The target is the probable chemoreceptor glutamine deamidase CheD.

Target sequence: MHKPDHVIEIFLQPGDFYFGDKDTRIRTLLGSCVSIICWHPIKRIGGMCHYMLPSRGERRGEELDGKYADEAMEMFLREIRAANTKPSEYQVKIFGAGNMFPLGGNGECQRCTPASAYQKESGKCPKVPCRNRETAYHLVQKHGFMLQAEHLGGKGHRQLLFDIWSGDAWMRHVSSSTPLMPLKEVA

Starting minibinder sequence: DLPDEPGSEWQYVANNRVYRPVFERDPDDPDYRYLTLYDERTGRFVKRYRYRRADGYRLTIDL

All structures and effects on binding are computed with a model, not measured.

Round 1 applies W10H + R58M to the starting design and is predicted to destabilize the complex greatly. W10, on the binder's first strand, lies against target Q159, L160, L161, W170, M171 and R172, whereas R58, in the binder's helix, only grazes target M1. The variant cannot be placed reliably on the target. Loss of the broad indole ring is the likelier cause, although this round does not separate the two mutations.

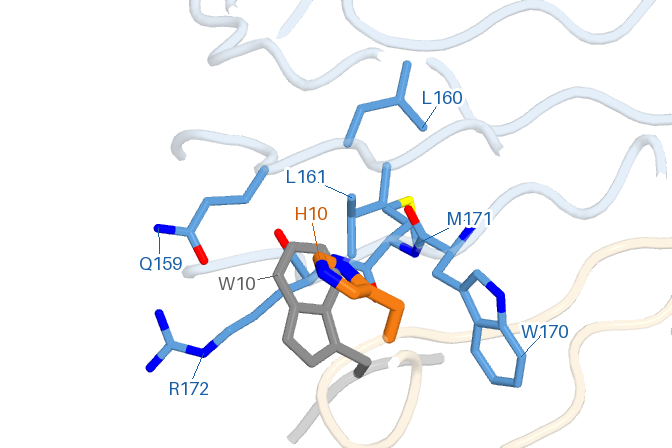
W10H laid onto the parent's pose, with the old side chain in gray, the new one in orange and target Q159, L160, L161, W170, M171 and R172 in blue. These views use one predicted model apiece and draw its polar contacts as dashes; the text follows the consensus of the predictions, so the two can differ.

Round 2 tests W10->V alone, and the result is expected to be a much weaker binder than the starting design, which remains the parent sequence. Again the model finds no dependable binding mode. Valine is hydrophobic and suits a strand, but is far too short to cover the same patch, suggesting that the position needs tryptophan's size as well as its nonpolar character.

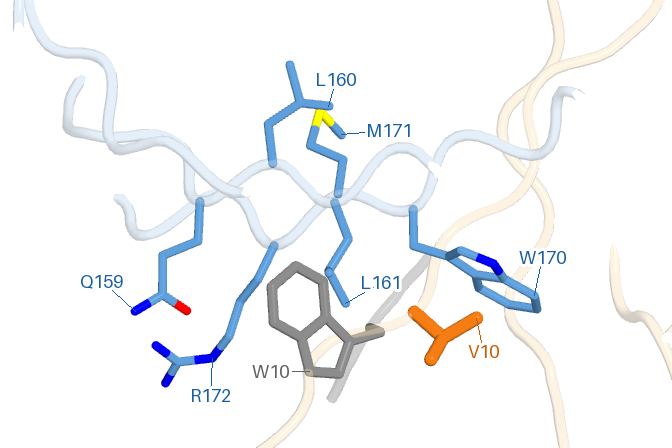
W10->V laid onto the parent's pose, among target Q159 to L161 and W170 to R172.

In round 3, Y12->R makes the design far less likely to bind, by the model. Binder Y12, also on the first strand, hydrogen bonds to target D168 and rests against D168 and W170. Arginine could in principle pair with the aspartate, yet no convincing complex forms. A complementary charge apparently cannot replace an aromatic ring carrying a hydroxyl.

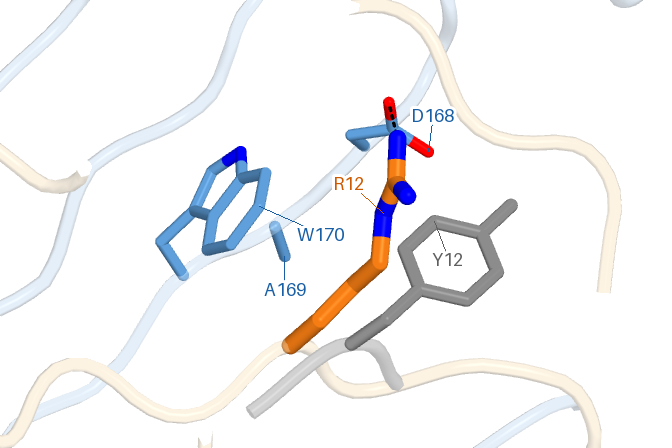
Y12->R beside target D168, A169 and W170.

Round 4 combines E9->R + Q11->V and is predicted to destabilize the complex. In the parent sequence, binder E9 forms a salt bridge with target R172, and binder Q11 lies against target M171, pairing with it backbone to backbone. The variant's placement is uncertain. Arginine would bring like charges together and valine would alter the fit against M171, so either mutation could be responsible.

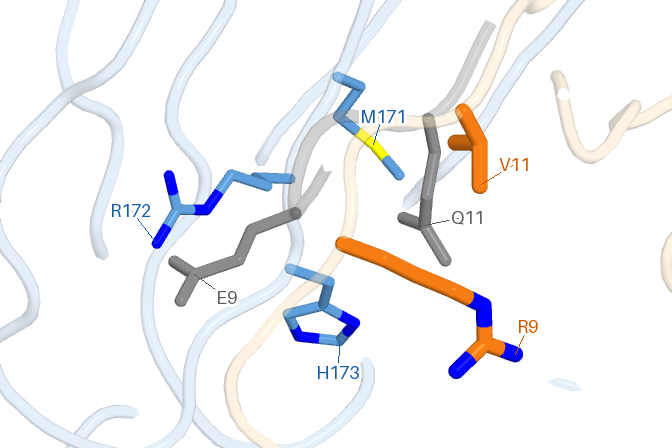
E9->R + Q11->V near target M171, R172 and H173.

Round 5 introduces L2->D + D4->E in the binder's N-terminal loop, giving what is expected to be a stronger binder. L2 has no persistent partner, but D2 forms salt bridges with target K3, R25 and R27, despite the like charge of target E9 nearby. Position 4 exchanges a backbone hydrogen bond to target K3 for a salt bridge with R25. The binder also shifts: its D1 engages target R27 and R172 and its P3 meets L161, while its P6, E9 and D55 lose, respectively, the W170 contact, the R172 salt bridge and the packing against H2. Anchoring an acidic loop on a basic patch plausibly accounts for the gain. Both mutations enter the parent sequence.

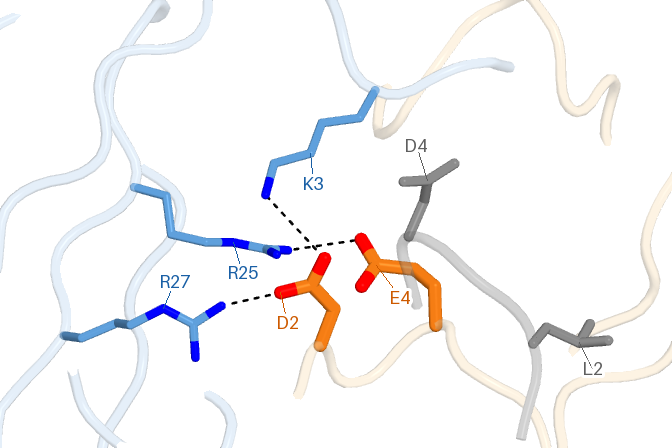
L2->D + D4->E with target K3, R25 and R27, the old binder laid onto the new pose.

With Y12->V + F23->I + Y51->M + Y57->M, round 6 is predicted to destabilize the complex severely. Every mutation removes an aromatic ring from the binder. Y12 and second-strand F23 both touch target W170, helical Y57 now lies against target P4 and W165, and fourth-strand Y51 only brushes target M1. No reliable arrangement survives, which is consistent with a need for broad aromatic surfaces but singles out no position.

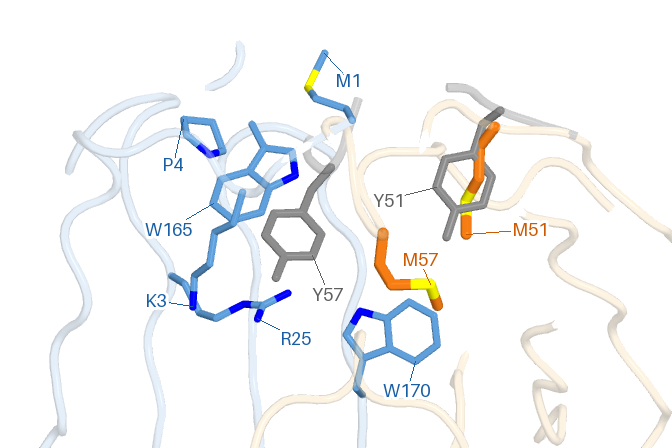
Y51->M + Y57->M laid onto the parent's pose, with target M1, K3, P4, R25, W165 and W170.

Round 7, P3->N + F23->R + R52->Q + G56->I, leaves the predicted stability about the same. Binder position 3 gives up target L161 and W170 for a faint contact with R27, and R23 hardly reaches W170. In exchange, binder I56 settles against target M1, P6 regains W170 and N15 hydrogen bonds to target Q148. Position 52 stays off the interface, and binder D1 and D2 lose some polar contacts. Gains and losses may cancel, and the parent sequence is kept.

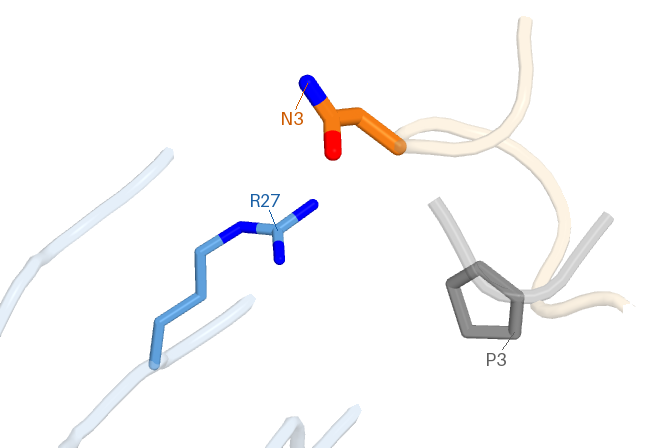
P3->N near target R27, the old binder laid onto the new pose.

Round 8 makes V13->M + R52->N, and a much weaker binder is expected. Binder V13 fits against target F95 and M171, with backbone hydrogen bonds to K93 and A169, while binder R52 has no lasting contact. The model cannot settle on a position for the variant. The simplest inference is that a long, flexible methionine fits poorly where a compact, branched valine supports strand pairing, though an effect of N52 is not excluded.

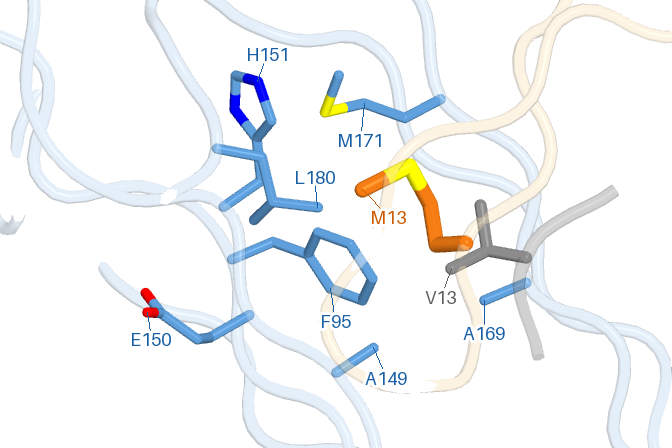
V13->M among target F95, A149, E150, H151, A169, M171 and L180.

In round 9, P3->L is predicted to stabilize the complex greatly. The proline in the binder's N-terminal loop contacts target L161 and W170; leucine keeps W170 and reaches M1 in place of L161. Elsewhere, binder Y51 closes on target M1 and Y57 adds target H6. Binder D2 loses its salt bridges to K3, R25 and R27, so these appear dispensable here. A larger nonpolar side chain and a freer backbone may let the loop fit more closely. L3 is carried forward.

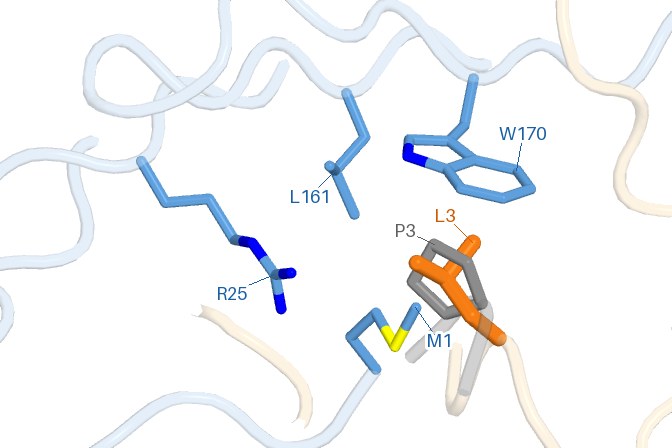
P3->L with target M1, R25, L161 and W170.

Round 10 brings S8->N + E9->D + A14->V + F23->Y, and by the model the variant is far less likely to bind. In the parent sequence, S8 makes a backbone hydrogen bond to target R172 and E9 leans on the same arginine. Binder A14 skims target K93 and A149, and F23 touches target M1. The substitutions are chemically modest, and without a trustworthy structure the contacts do not reveal which is harmful.

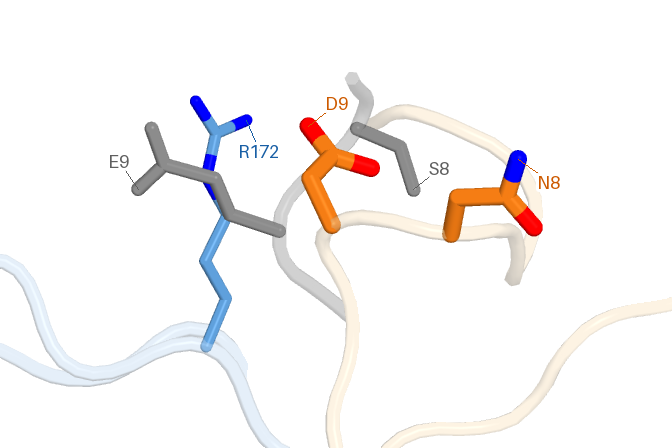
S8->N + E9->D beside target R172.

Round 11 makes D1->V + S8->G + P21->A + V22->I and is predicted to stabilize the complex. Binder D1 has salt bridges with target R27 and R172; V1 instead nestles against target E9, R27 and L161, with backbone hydrogen bonds to target E9 and R25. G8 largely releases target R172, but binder E9 takes up a backbone hydrogen bond to it, and Q11 gains contact with target M171 and a hydrogen bond to the H173 backbone. On the second strand, A21 retains proline's contact with target W170, and position 22 remains uninvolved. Closer seating of the terminus and first strand may explain the gain, though no mutation is isolated. All four join the parent sequence.

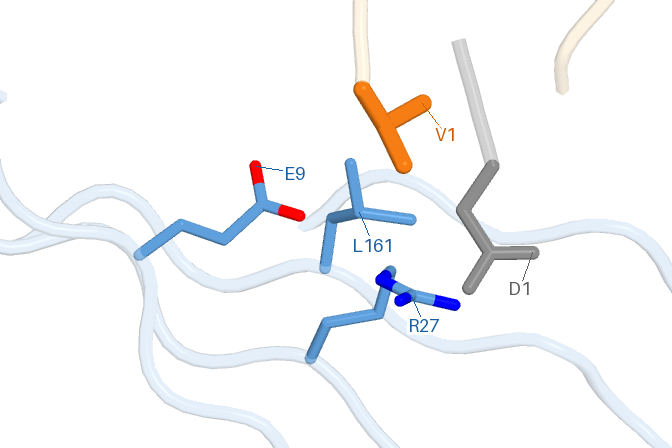
D1->V with target E9, R27 and L161, the old binder laid onto the new pose.

The round 12 variant, W10->N + Q11->L + V13->E + Y51->V, is expected to be a far weaker binder. It lacks the indole at position 10 and the amide that bonds to target H173, and it puts a charge where V13 meets nonpolar target F95 and M171. Binder Y51 has only a marginal contact with target M1 to lose. No credible complex emerges, and any of the first-strand mutations could be the reason.

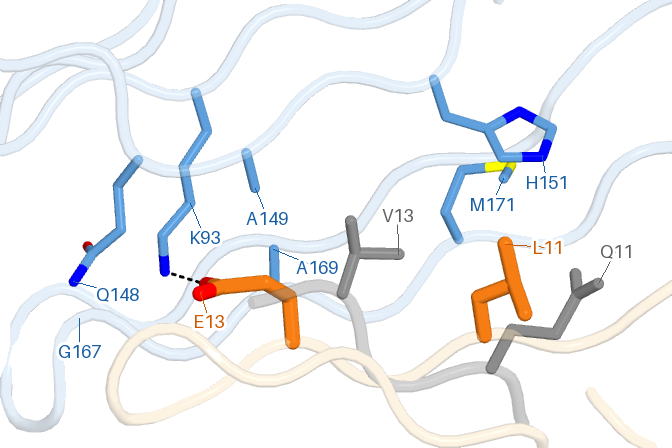
Q11->L + V13->E with target K93, Q148, A149, H151, G167, A169 and M171.

Round 13 shortens two acidic side chains, E4->D + E9->D, and the design is about as likely to bind as before, by the model. Binder D4 still touches target M1 and adds a hydrogen bond to the H2 backbone, while D9 preserves the backbone hydrogen bond to target R172. New bonds from binder D2 to target H2 and K3 bring no evident benefit. Side-chain length seems to matter little for this pair, and neither mutation is retained.

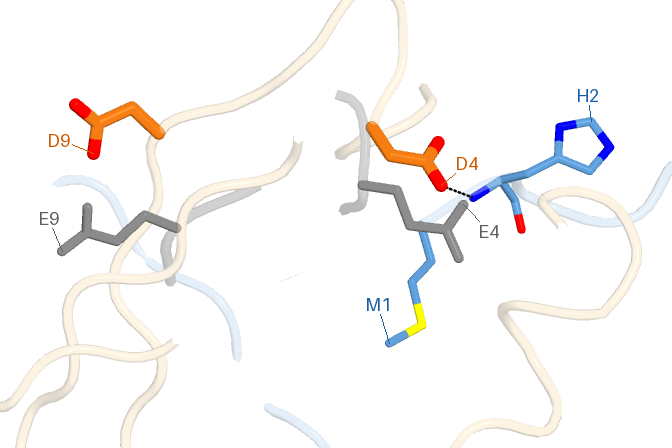
E4->D + E9->D, with target M1 and H2 drawn.

In round 14, Y57->N + I61->M is predicted to destabilize the complex substantially. Binder Y57 lies against target P4, H6 and W165 and makes a backbone hydrogen bond to W165, whereas N57 merely grazes V7, R25 and W165. M61, in the binder's C-terminal loop, keeps isoleucine's contact with target W170 and adds D168, and L59 gains a backbone bond to W165. However, binder V1 leaves target L161, and L3 and E4 leave M1. The small polar asparagine probably costs more than the new contacts repay.

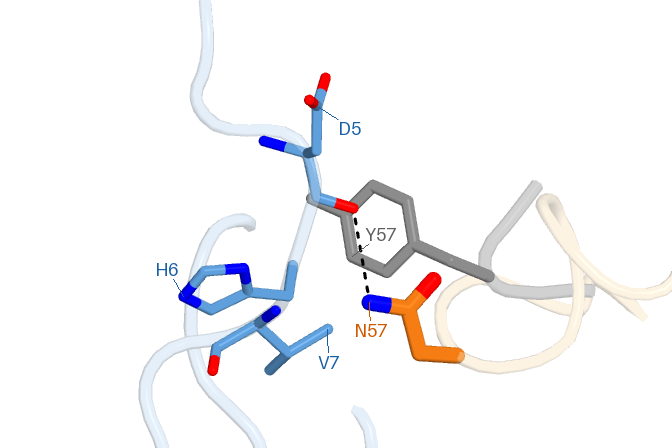
Y57->N near target D5, H6 and V7, the old binder laid onto the new pose.

Round 15 pairs E4->H + Y57->V, and the model rates binding as much less likely. Binder position 4 moves from target M1 to D5, and V57 keeps only a trace of contact with W165. The binder shifts, and its V1 loses the backbone bonds to target E9 and R25 along with its packing against R27. Valine may be too small to stand in for tyrosine, although H4 could also contribute.

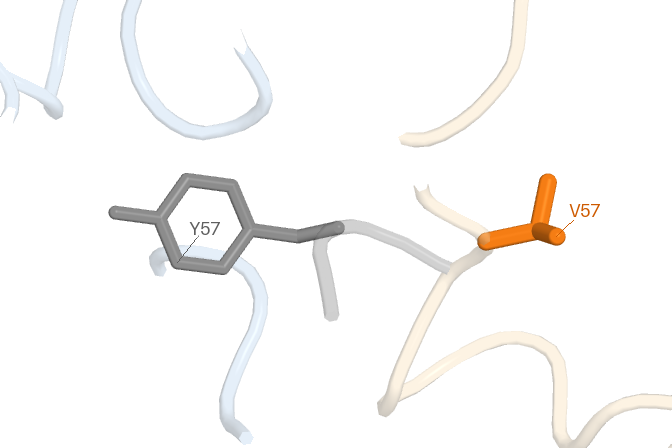
Y57->V, the old binder laid onto the new pose, with no target residue close enough to draw.

A much weaker binder is expected from F23->L in round 16. Binder F23 spans target M1 and W170, but leucine holds neither. The binder moves, separating its V1 from target L161 and its E4 from M1, and breaking the hydrogen bond between its R53 and target H2. The ring appears to brace this arrangement. Since F23->R is tolerated in round 7, with other mutations and an earlier parent sequence, that role probably depends on context.

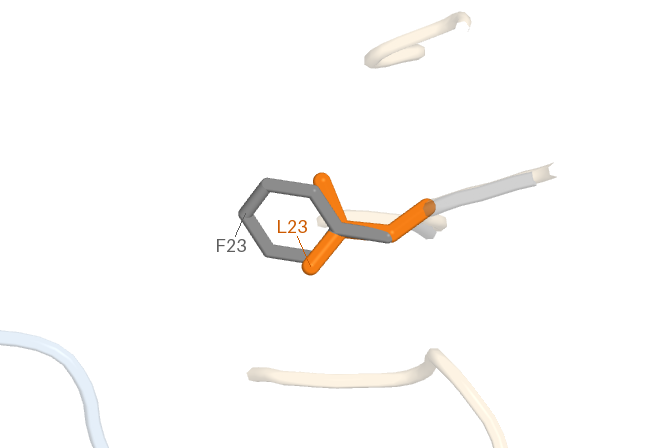
F23->L, the old binder laid onto the new pose, with no target residue within drawing range.

Round 17 tests Y12->Q, which is predicted to destabilize the complex sharply. Glutamine could still offer a hydrogen bond to target D168, but has no ring to lay against W170, and the variant finds no well-defined position. Together with round 3, this suggests that polar bonding alone is insufficient at binder position 12.

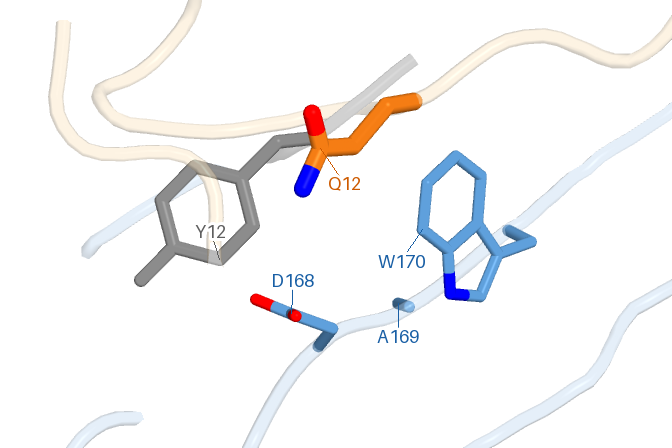
Y12->Q beside target D168, A169 and W170.

In round 18, Y57->L yields what is expected to be a weaker binder. Leucine preserves the backbone hydrogen bond to target W165 but rests on W170 in place of P4, H6 and W165. Binder L35 and R58 pick up target W170 and W165, respectively, while V1 loses its backbone bonds and its contact with target L161. The loss is milder than in rounds 14 and 15, perhaps because leucine supplies more nonpolar bulk, though those rounds each include a second mutation.

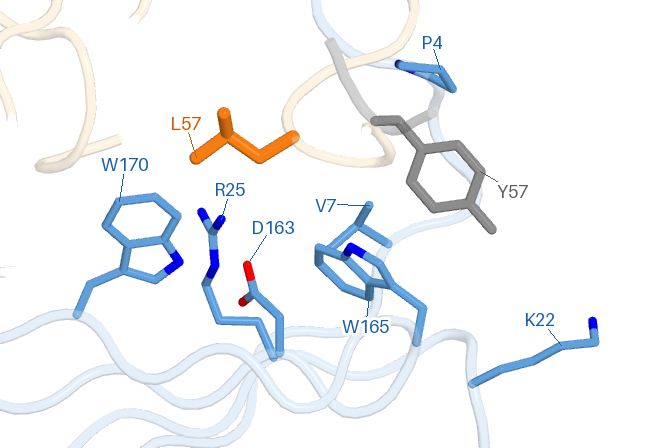
Y57->L with target P4, V7, K22, R25, D163, W165 and W170.

The best design is the round 11 variant, which is expected to be a much stronger binder than the starting design. It carries D1->V + L2->D + P3->L + D4->E + S8->G + P21->A + V22->I.

Final sequence: VDLEEPGGEWQYVANNRVYRAIFERDPDDPDYRYLTLYDERTGRFVKRYRYRRADGYRLTIDL

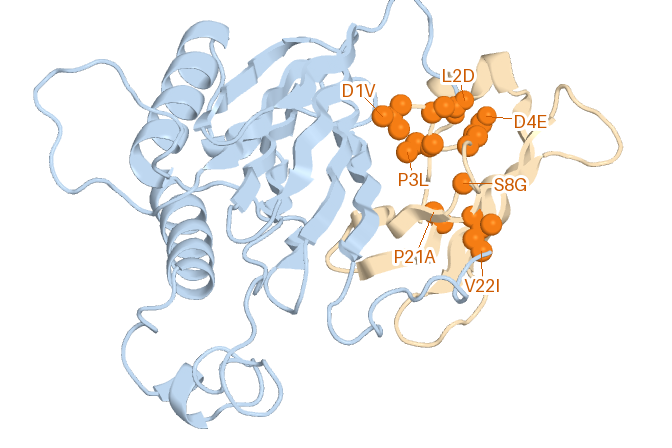
The whole final complex, with the target in pale blue, the binder in pale orange and the side chains that differ from the start as orange spheres.

The predictions favor a binder whose first strand pairs with the target backbone at A169 and M171. On that strand they prefer tryptophan at position 10 for the patch around target L161 and W170, tyrosine at 12 for D168 and W170, and compact valine at 13 for F95 and M171, with glutamine at 11 reaching H173. The evidence for positions 11 and 13 comes only from combined mutations. Target W170 is the hub of the interface, further enclosed by the binder's nonpolar L3, A21, F23 and I61. Binder L3 and F23 also hold target M1, and Y57 covers target P4, H6 and W165.

Every predicted gain involves the binder's N-terminal loop, most clearly leucine at position 3, while valine at 1 and acidic residues at 2 and 4 are favored as parts of combinations. Aspartates appear about as acceptable as glutamates at 4 and 9. The predictions disfavor replacing the aromatic residues at 10, 12 and 57, or F23 in the final arrangement. Less conclusively, they also disfavor a long or charged side chain at 13 and a positive charge at 9, next to target R172.